Mutating a minibinder against the DNA polymerase V autoproteolytic subunit

The target was the autoproteolytic subunit of translesion error-prone DNA polymerase V.

Target sequence: MISIPSPSPPRAARPLFLSRVPAGFPSPADDYVECSLDLNEHLIAHREATFFVRVKGHSMTGAGIRDGDLLVVDRSLEAGDGDIVVAVVDGELTVKRLSRRGGTVRLLPESPGCEPIEFKDGQELTVWGVVTSVIHRVK

Starting minibinder: SSYSLYLELRAYIEQLRAEGYSNDEIREILREVAEAARKKGNPEAALLEVMARYFLYPEYFVVNA

In silico complex, binder last:
Amino acid sequence: MISIPSPSPPRAARPLFLSRVPAGFPSPADDYVECSLDLNEHLIAHREATFFVRVKGHSMTGAGIRDGDLLVVDRSLEAGDGDIVVAVVDGELTVKRLSRRGGTVRLLPESPGCEPIEFKDGQELTVWGVVTSVIHRVK
Amino acid sequence: SSYSLYLELRAYIEQLRAEGYSNDEIREILREVAEAARKKGNPEAALLEVMARYFLYPEYFVVNA
Repeated sequence: MISIPSPSPPRAARPLFLSRVPAGFPSPADDYVECSLDLNEHLIAHREATFFVRVKGHSMTGAGIRDGDLLVVDRSLEAGDGDIVVAVVDGELTVKRLSRRGGTVRLLPESPGCEPIEFKDGQELTVWGVVTSVIHRVK
Repeated sequence: SSYSLYLELRAYIEQLRAEGYSNDEIREILREVAEAARKKGNPEAALLEVMARYFLYPEYFVVNA
């Protein structure tokens, strides 16, 4: 059982605000990203586990993730084979497709000319969260 | 769990800010905490520093593709 030391935010602080922070994510005051969302008590736990992260780079264009996109990342999910994940590599976050096929853990790009990241025996993959949606502005 | 670590880290950072520490000072403190956790084999050590950057420097927080 996971214990939550601070069980719920105050109702007035259910961040209905996109505060003084620009539309670009992440926000220092926005631990549960409340932009344009309908509040529902069923969603509080998901909201607390959901983060919005801006993409930099082009290695995932084949998966529909483009430079400048906003990723919806759920940190409550366990990553499985084939999931698009945000992982910690050399102290930095990267987004790739997780592969566990063949007994080898790899982080696969989805763009020609980009190389996989392989994890050998004894190397640990650190998944920060699972990407559930991509928000792409067409303008 | 990583959710519990997130809540504990947020509370810790808020406490340090209330005590007058700057974001840079807090980052250094958390780097030392992460190093100690890594030496003890705590699997959450790698996440702690990333989560700290999210809370302390959100405008520079991006994911590399």

All structures and binding effects here were computed rather than measured, and would need confirming by experiment.

The first mutant was Y3L/F61V/V62F. The starting binder could not be placed reliably on the target, so the old residues had no assignable contacts. Per the model, these mutations probably boosted affinity, and the mutant became the baseline. Binder L3, in helix 1, rested against target A49 and S76. In a binder loop, F62 lay against target R54 and K56, while V61 grazed target V53 and L93. An aromatic ring suits such long, basic side chains, but no single mutation could be credited.

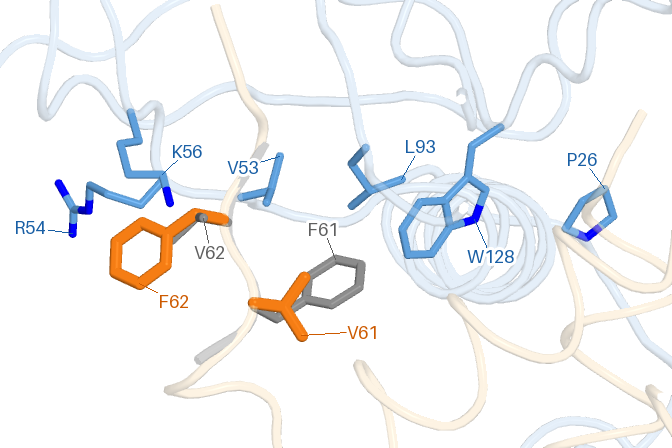
V62F and F61V with target P26, V53, R54, K56, L93 and W128, with old side chains gray, new ones orange and target residues blue. Each close-up shows one of several predicted models, with close polar atoms joined by dashes; the discussion ignores those that don't recur across predictions.

Next came S2N/A11V/V63D. Binder S2 had hydrogen-bonded to the backbone of target R75 and W128, and A11 had no lasting contact. Binder V63 had paired its strand backbone with target R54 and K56, its side chain among target V53, V55, V86, L93, T94 and V95. Introduced into the baseline, the set produced a large loss in predicted binding. No dependable binding mode remained, plausibly because burying aspartate in such a greasy site is costly.

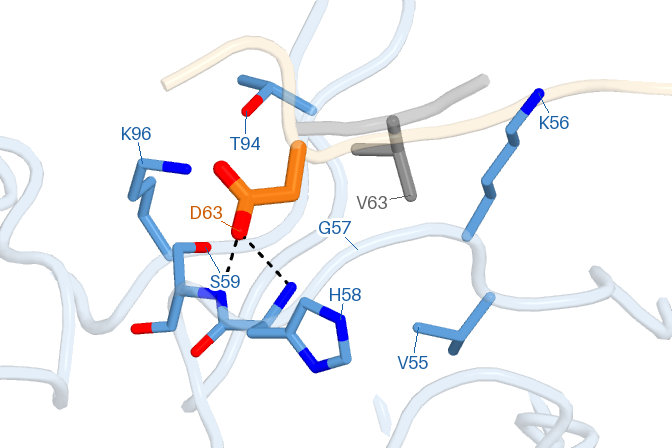
V63D with target V55, K56, G57, H58 and T94.

In E8D/L47R/Y54F, binder E8 had lacked a steady partner. On helix 3, L47 had touched target T126 and W128, while Y54 had touched target F51 and W128 and hydrogen-bonded to the target F52 backbone. Modelled engagement of the target waned sharply. The mutant could not be placed with confidence. A charge beside the tryptophan and the missing tyrosine hydroxyl were both reasonable suspects.

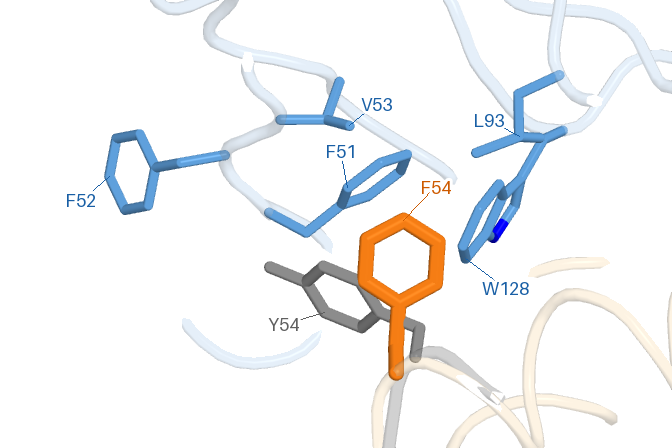
Y54F overlaid on the baseline pose, with target F51, F52 and W128.

For L3M/L48F/R53V, binder L3 had contacted target A49 and S76, and L48 had brushed target I2 and I4. Binder R53 had formed a salt bridge to target E92 and a hydrogen bond to the target G91 backbone. With these mutations, predicted binding was down against the baseline. The binder shifted, with M3 meeting target E48 and A49, F48 meeting target I2 and I4, and V53 finding no partner. Lost polar links may explain it, since the bonds from binder S2 to target W128 and binder R10 to target E48 also disappeared.

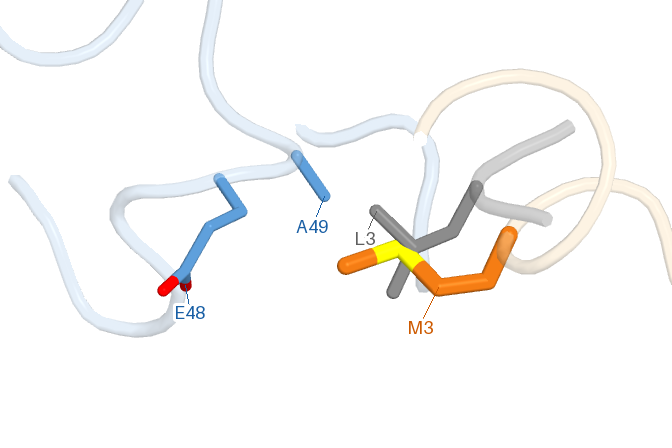
L3M in overlaid binders, with target E48 and A49.

L7G/R10K/F62G replaced binder L7, which had skimmed target E48, R10, which had salt-bridged to it, and F62, which had covered target R54 and K56. Compared with the baseline, this binder showed a large loss of computed affinity. It had no reliable placement. The glycines removed packing surface and may have loosened both helix 1 and the loop.

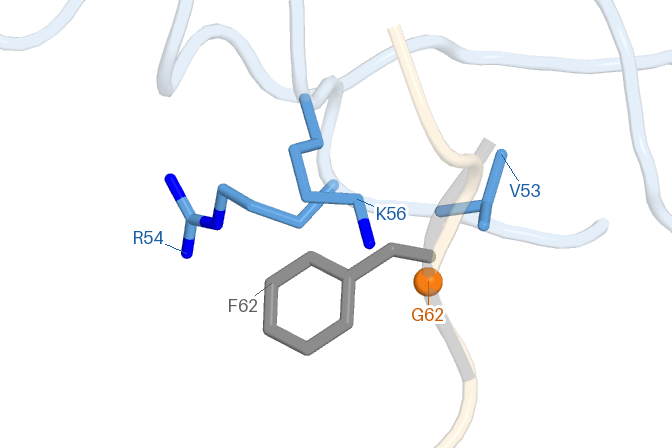
F62G overlaid on the baseline pose, with target V53, R54 and K56.

E28A/A36E/K40R changed helix 2 positions that had made no steady target contact. The model suggested a large boost in affinity, and this became the baseline. The new residues made no steady contact either, so direct contacts did not explain the gain. Binder E36 and R40 were about a helical turn apart and might have stabilized the helix as a charge pair.

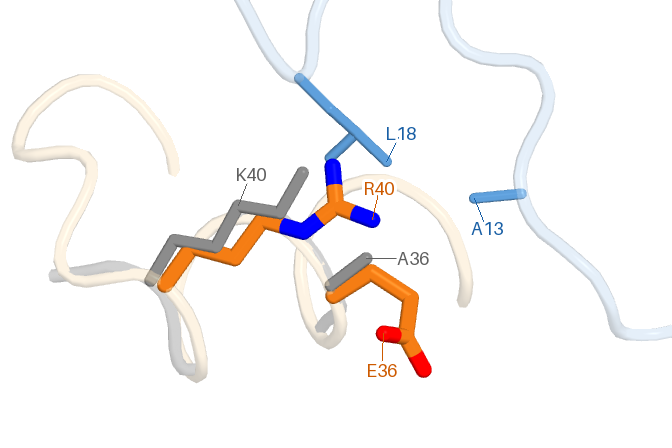
A36E and K40R in overlaid binders, with target A13 and L18.

L3Y/L5F/Y6F fell in helix 1. Binder L3 by now touched target A45, E48, A49, R75 and S76, and L5 touched target F17. Binder Y6 lay against target E48 and R75, hydrogen-bonding to the former. In the baseline, these mutations produced a steep loss in predicted binding. The binder moved, Y3 kept only target A45, F5 stayed on target F17, and F6 met target E48 and F51 without the hydrogen bond. Binder S2 lost its hydrogen bonds too, suggesting that extra bulk or the missing hydroxyl had unseated the helix tip.

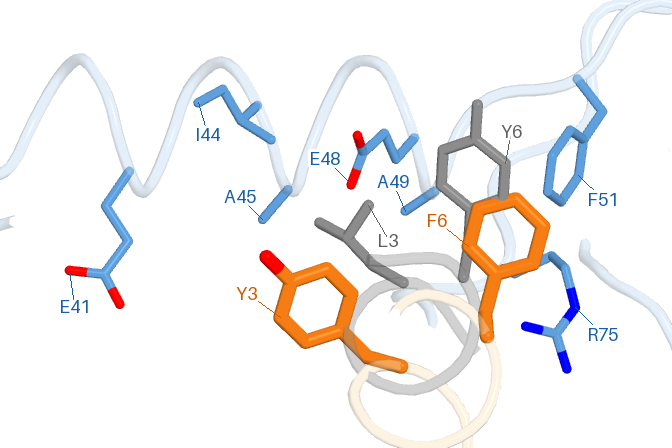
L3Y and Y6F with target A45, E48, A49, F51 and R75.

Before N42F/V50A/F62K, binder N42 had grazed target F17 and L18, V50 had nestled against target V88, L93 and W128, and F62 had touched target R54 and K56. Predicted engagement by this mutant weakened greatly. Binder F42 reached target I2, A50 retained only target W128, and K62 stayed by the same basic pair. An underfilled hydrophobic patch and charge repulsion could each have contributed.

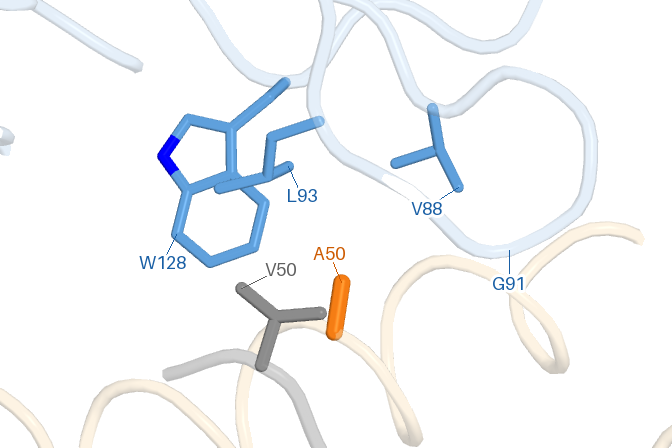
V50A with target V88, G91, L93 and W128.

In E25M/L47A/R53A, binder E25 had no regular partner, L47 had leaned on target T126 and W128, and R53 had hydrogen-bonded to the target G91 backbone. Computed binding came out far below the baseline. No trustworthy complex emerged, perhaps because the alanines were too short to supply either helix 3 interaction.

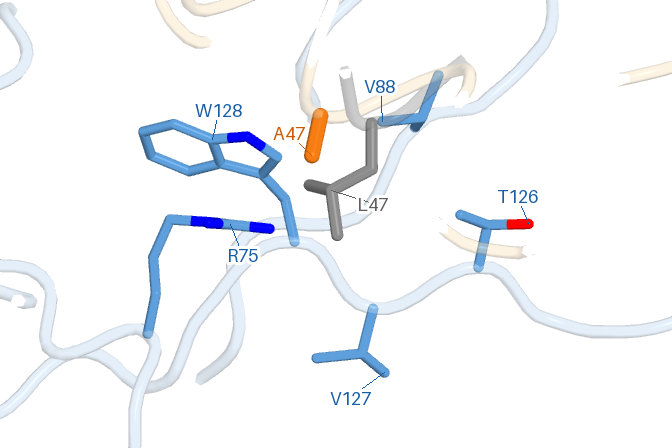
L47A with target V88, T126, V127 and W128.

E8L/L9V/F62L replaced binder E8, which had touched target F17, L9, which had no stable contact, and F62, the neighbor of target R54 and K56. Relative to the baseline, the mutant showed a large loss of predicted affinity. Its position on the target was uncertain. Losing the ring at 62 was again a candidate cause, as was valine's poor fit in helices.

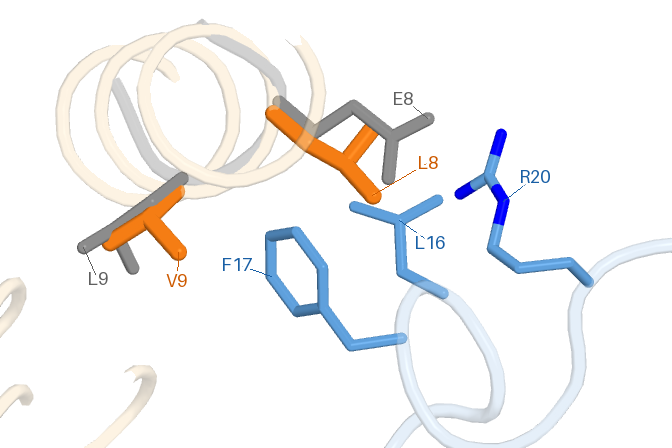
E8L and L9V overlaid on the baseline pose, with target L16, F17 and R20.

S2I/L3K/E25H changed the noncontacting binder E25 along with the helix 1 tip, where S2 had bonded to target R75 and W128 and L3 had sat among target A45, E48, A49, R75 and S76. Per the model, it probably lowered affinity a great deal. In an altered pose, binder I2 touched target R75 and H25 remained free. Binder K3 salt-bridged to target E48, but binder R10 lost its own bridge there. Apparently, trading one charge pair for another could not repay the lost packing and hydrogen bonds.

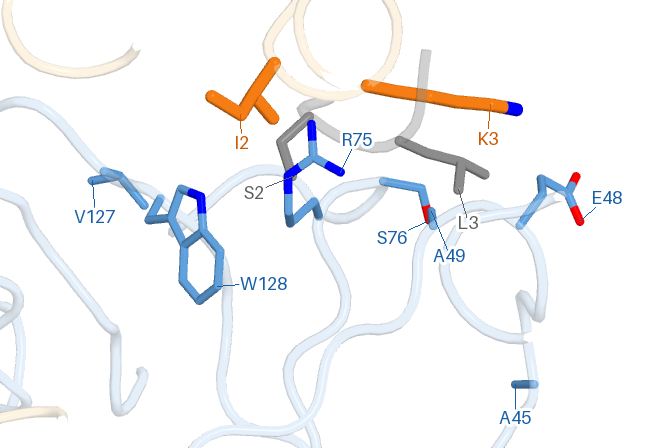
L3K and S2I with target A45, E48, R75, S76 and W128.

For S1Q/A46L, binder S1 had rested on target S76, and A46 in helix 3 had only just reached target V88. Added to the baseline, the pair caused a large drop in modelled binding. Binder L46 packed against target V88, but the pose changed, Q1 merely brushed target R75, and S2 lost its hydrogen bonds. Either larger side chain might have pushed the binder out of register.

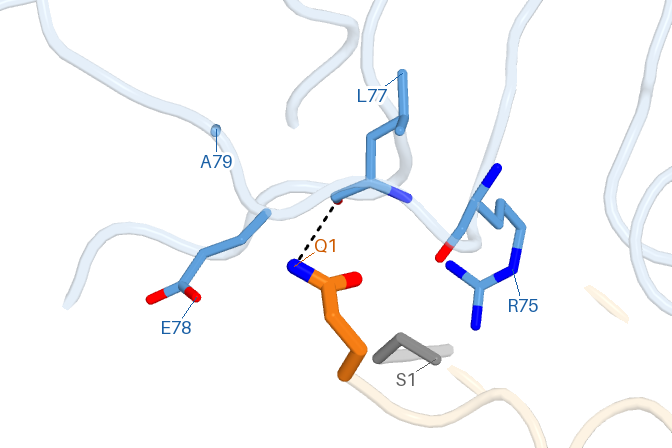
S1Q in overlaid binders, with target R75, L77, E78 and A79.

In E8R/P43K, binder E8 had contacted target F17, while the loop residue P43 had lightly touched target E124 and T126. Predicted engagement intensified, and this mutant became the baseline. The pose shifted, placing binder R8 against target P26 and K43 against target E124. Binder Y12 left target L16 and, along with L48, picked up target F25, while N64 gained a hydrogen bond to the target L93 backbone. The gain may have come from this rearrangement or from positive charge near target E124, although no salt bridge appeared there.

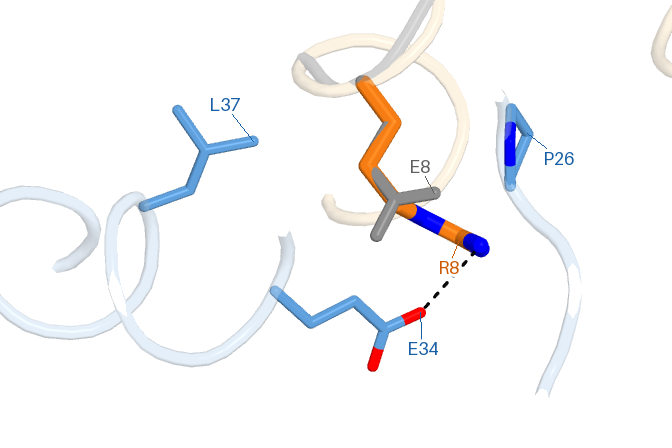
E8R in overlaid binders, with target P26, E34 and L37.

L9V/R10K/L30M altered binder L9, which had skimmed target F25, R10, which had salt-bridged to target E48, and L30, which had no steady contact. Predicted binding was about flat, and the baseline was kept. Binder V9 and K10 preserved the old contacts and M30 added none, although R8 let go of target P26 and R53 of target G91. Lysine seemed an adequate partner for the glutamate.

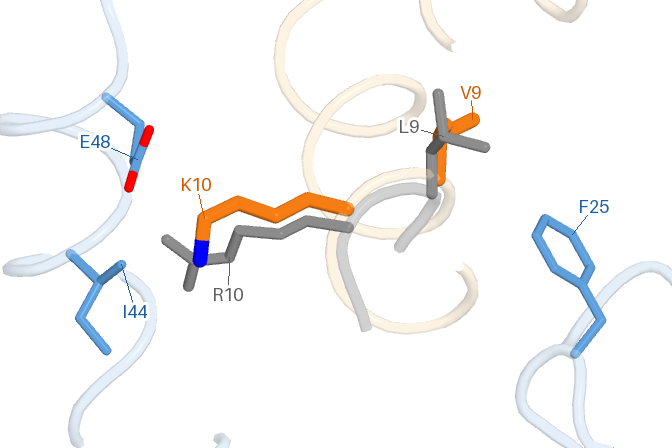
R10K and L9V with target F25, I44 and E48.

R10K/V50H combined the same swap opposite target E48 with a change at binder V50, which had sat against target V88, L93 and W128. Compared with the baseline, it showed a large loss of expected affinity. Binder K10 kept the salt bridge, and H50 kept valine's neighbors while adding a hydrogen bond to the target G91 backbone. However, binder L3 lost its backbone bond to target R75. Since R10K had been tolerated in the previous mutant, the likelier cause was a larger, polar histidine in a hydrophobic site.

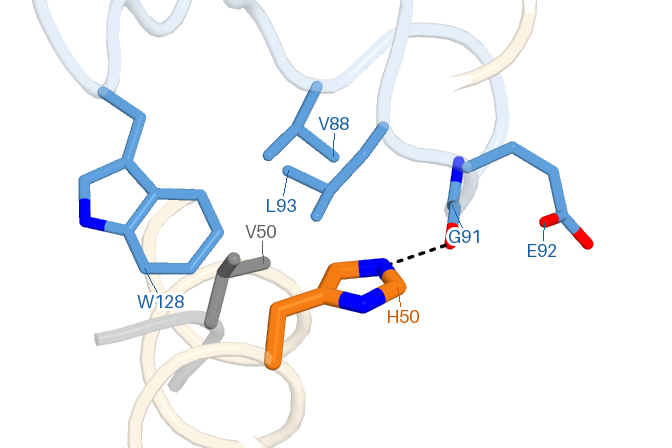
V50H with target V88, G91, E92, L93 and W128.

In L9V/K39R/V50H, binder L9 had brushed target F25, K39 had lacked a consistent partner, and V50 had filled the patch at target V88, L93 and W128. The model indicated much lower affinity. It gave no convincing placement, which again fit a mismatch at position 50 without isolating it.

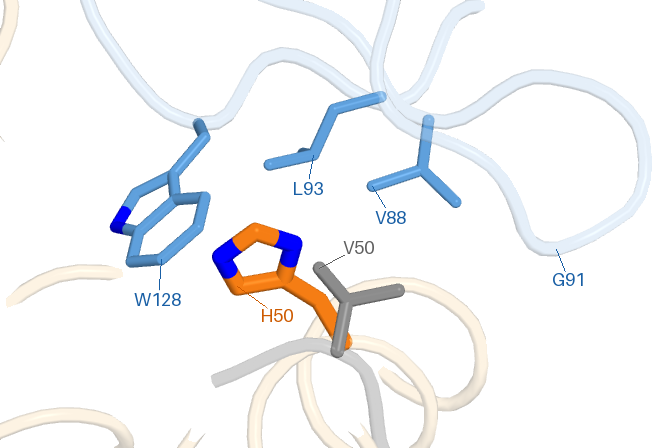
V50H overlaid on the baseline pose, with target V88, G91, L93 and W128.

For L3I/Y12F/A65T, binder L3 had touched target A45, E48, R75 and S76, and Y12 had touched target F25. Binder A65 had fitted against target G57 and M60, with backbone hydrogen bonds to target K56, H58 and S59. Introduced into the baseline, the set produced a large loss in computed binding. The complex was no longer well defined, possibly because beta-branched side chains crowded the helix tip or the strand end.

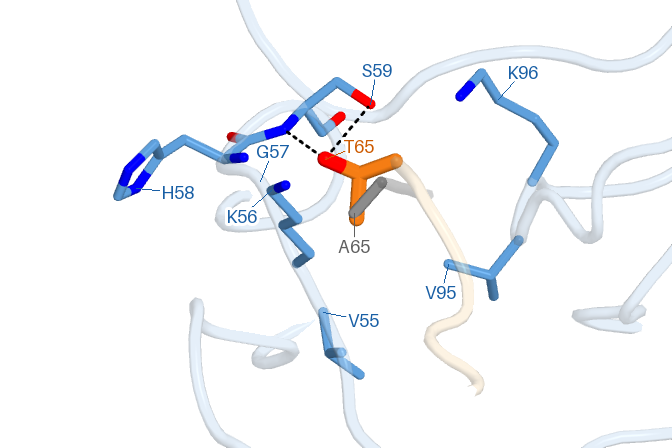
A65T with target K56, G57, H58 and S59.

The best design overall carried Y3L/E8R/E28A/A36E/K40R/P43K/F61V/V62F. It had a confidently modelled interface and was predicted to bind far better than the start.

Final sequence: SSLSLYLRLRAYIEQLRAEGYSNDEIRAILREVAEEARKRGNKEAALLEVMARYFLYPEYVFVNA

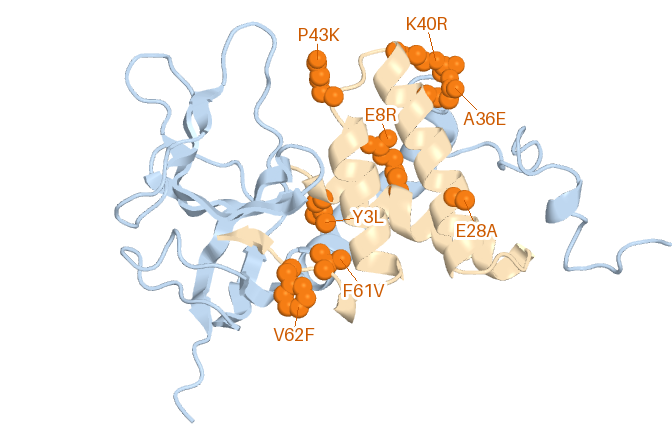
The final complex, with the target pale blue, the binder pale orange and side chains that differ from the start as orange spheres.

The predictions favored a binder that held this target in three main places, though mutations always came in groups, so individual preferences remained inferences. At the C-terminus, binder residues 63 to 65 made backbone bonds with target R54, K56, H58, L93 and V95, and the favored side chains were aromatic at 62, hydrophobic at 63 and small at 65. On helix 3, binder L47, V50, M51 and Y54 covered the hydrophobic surface around target W128, with R53 and Y54 bonding to target backbone. On helix 1, serines at 1 and 2 and leucine at 3 fitted beside target R75 and S76, while tyrosine at 6 and arginine or lysine at 10 served target E48.

Beyond those sites, the predictions favored the binder combinations A28/E36/R40 and R8/K43. They disfavored mutants that put charged or polar groups at binder 47, 50 or 63, shrank 47 or 50, removed the ring at 62, or enlarged the first three residues, even when a new contact formed in exchange.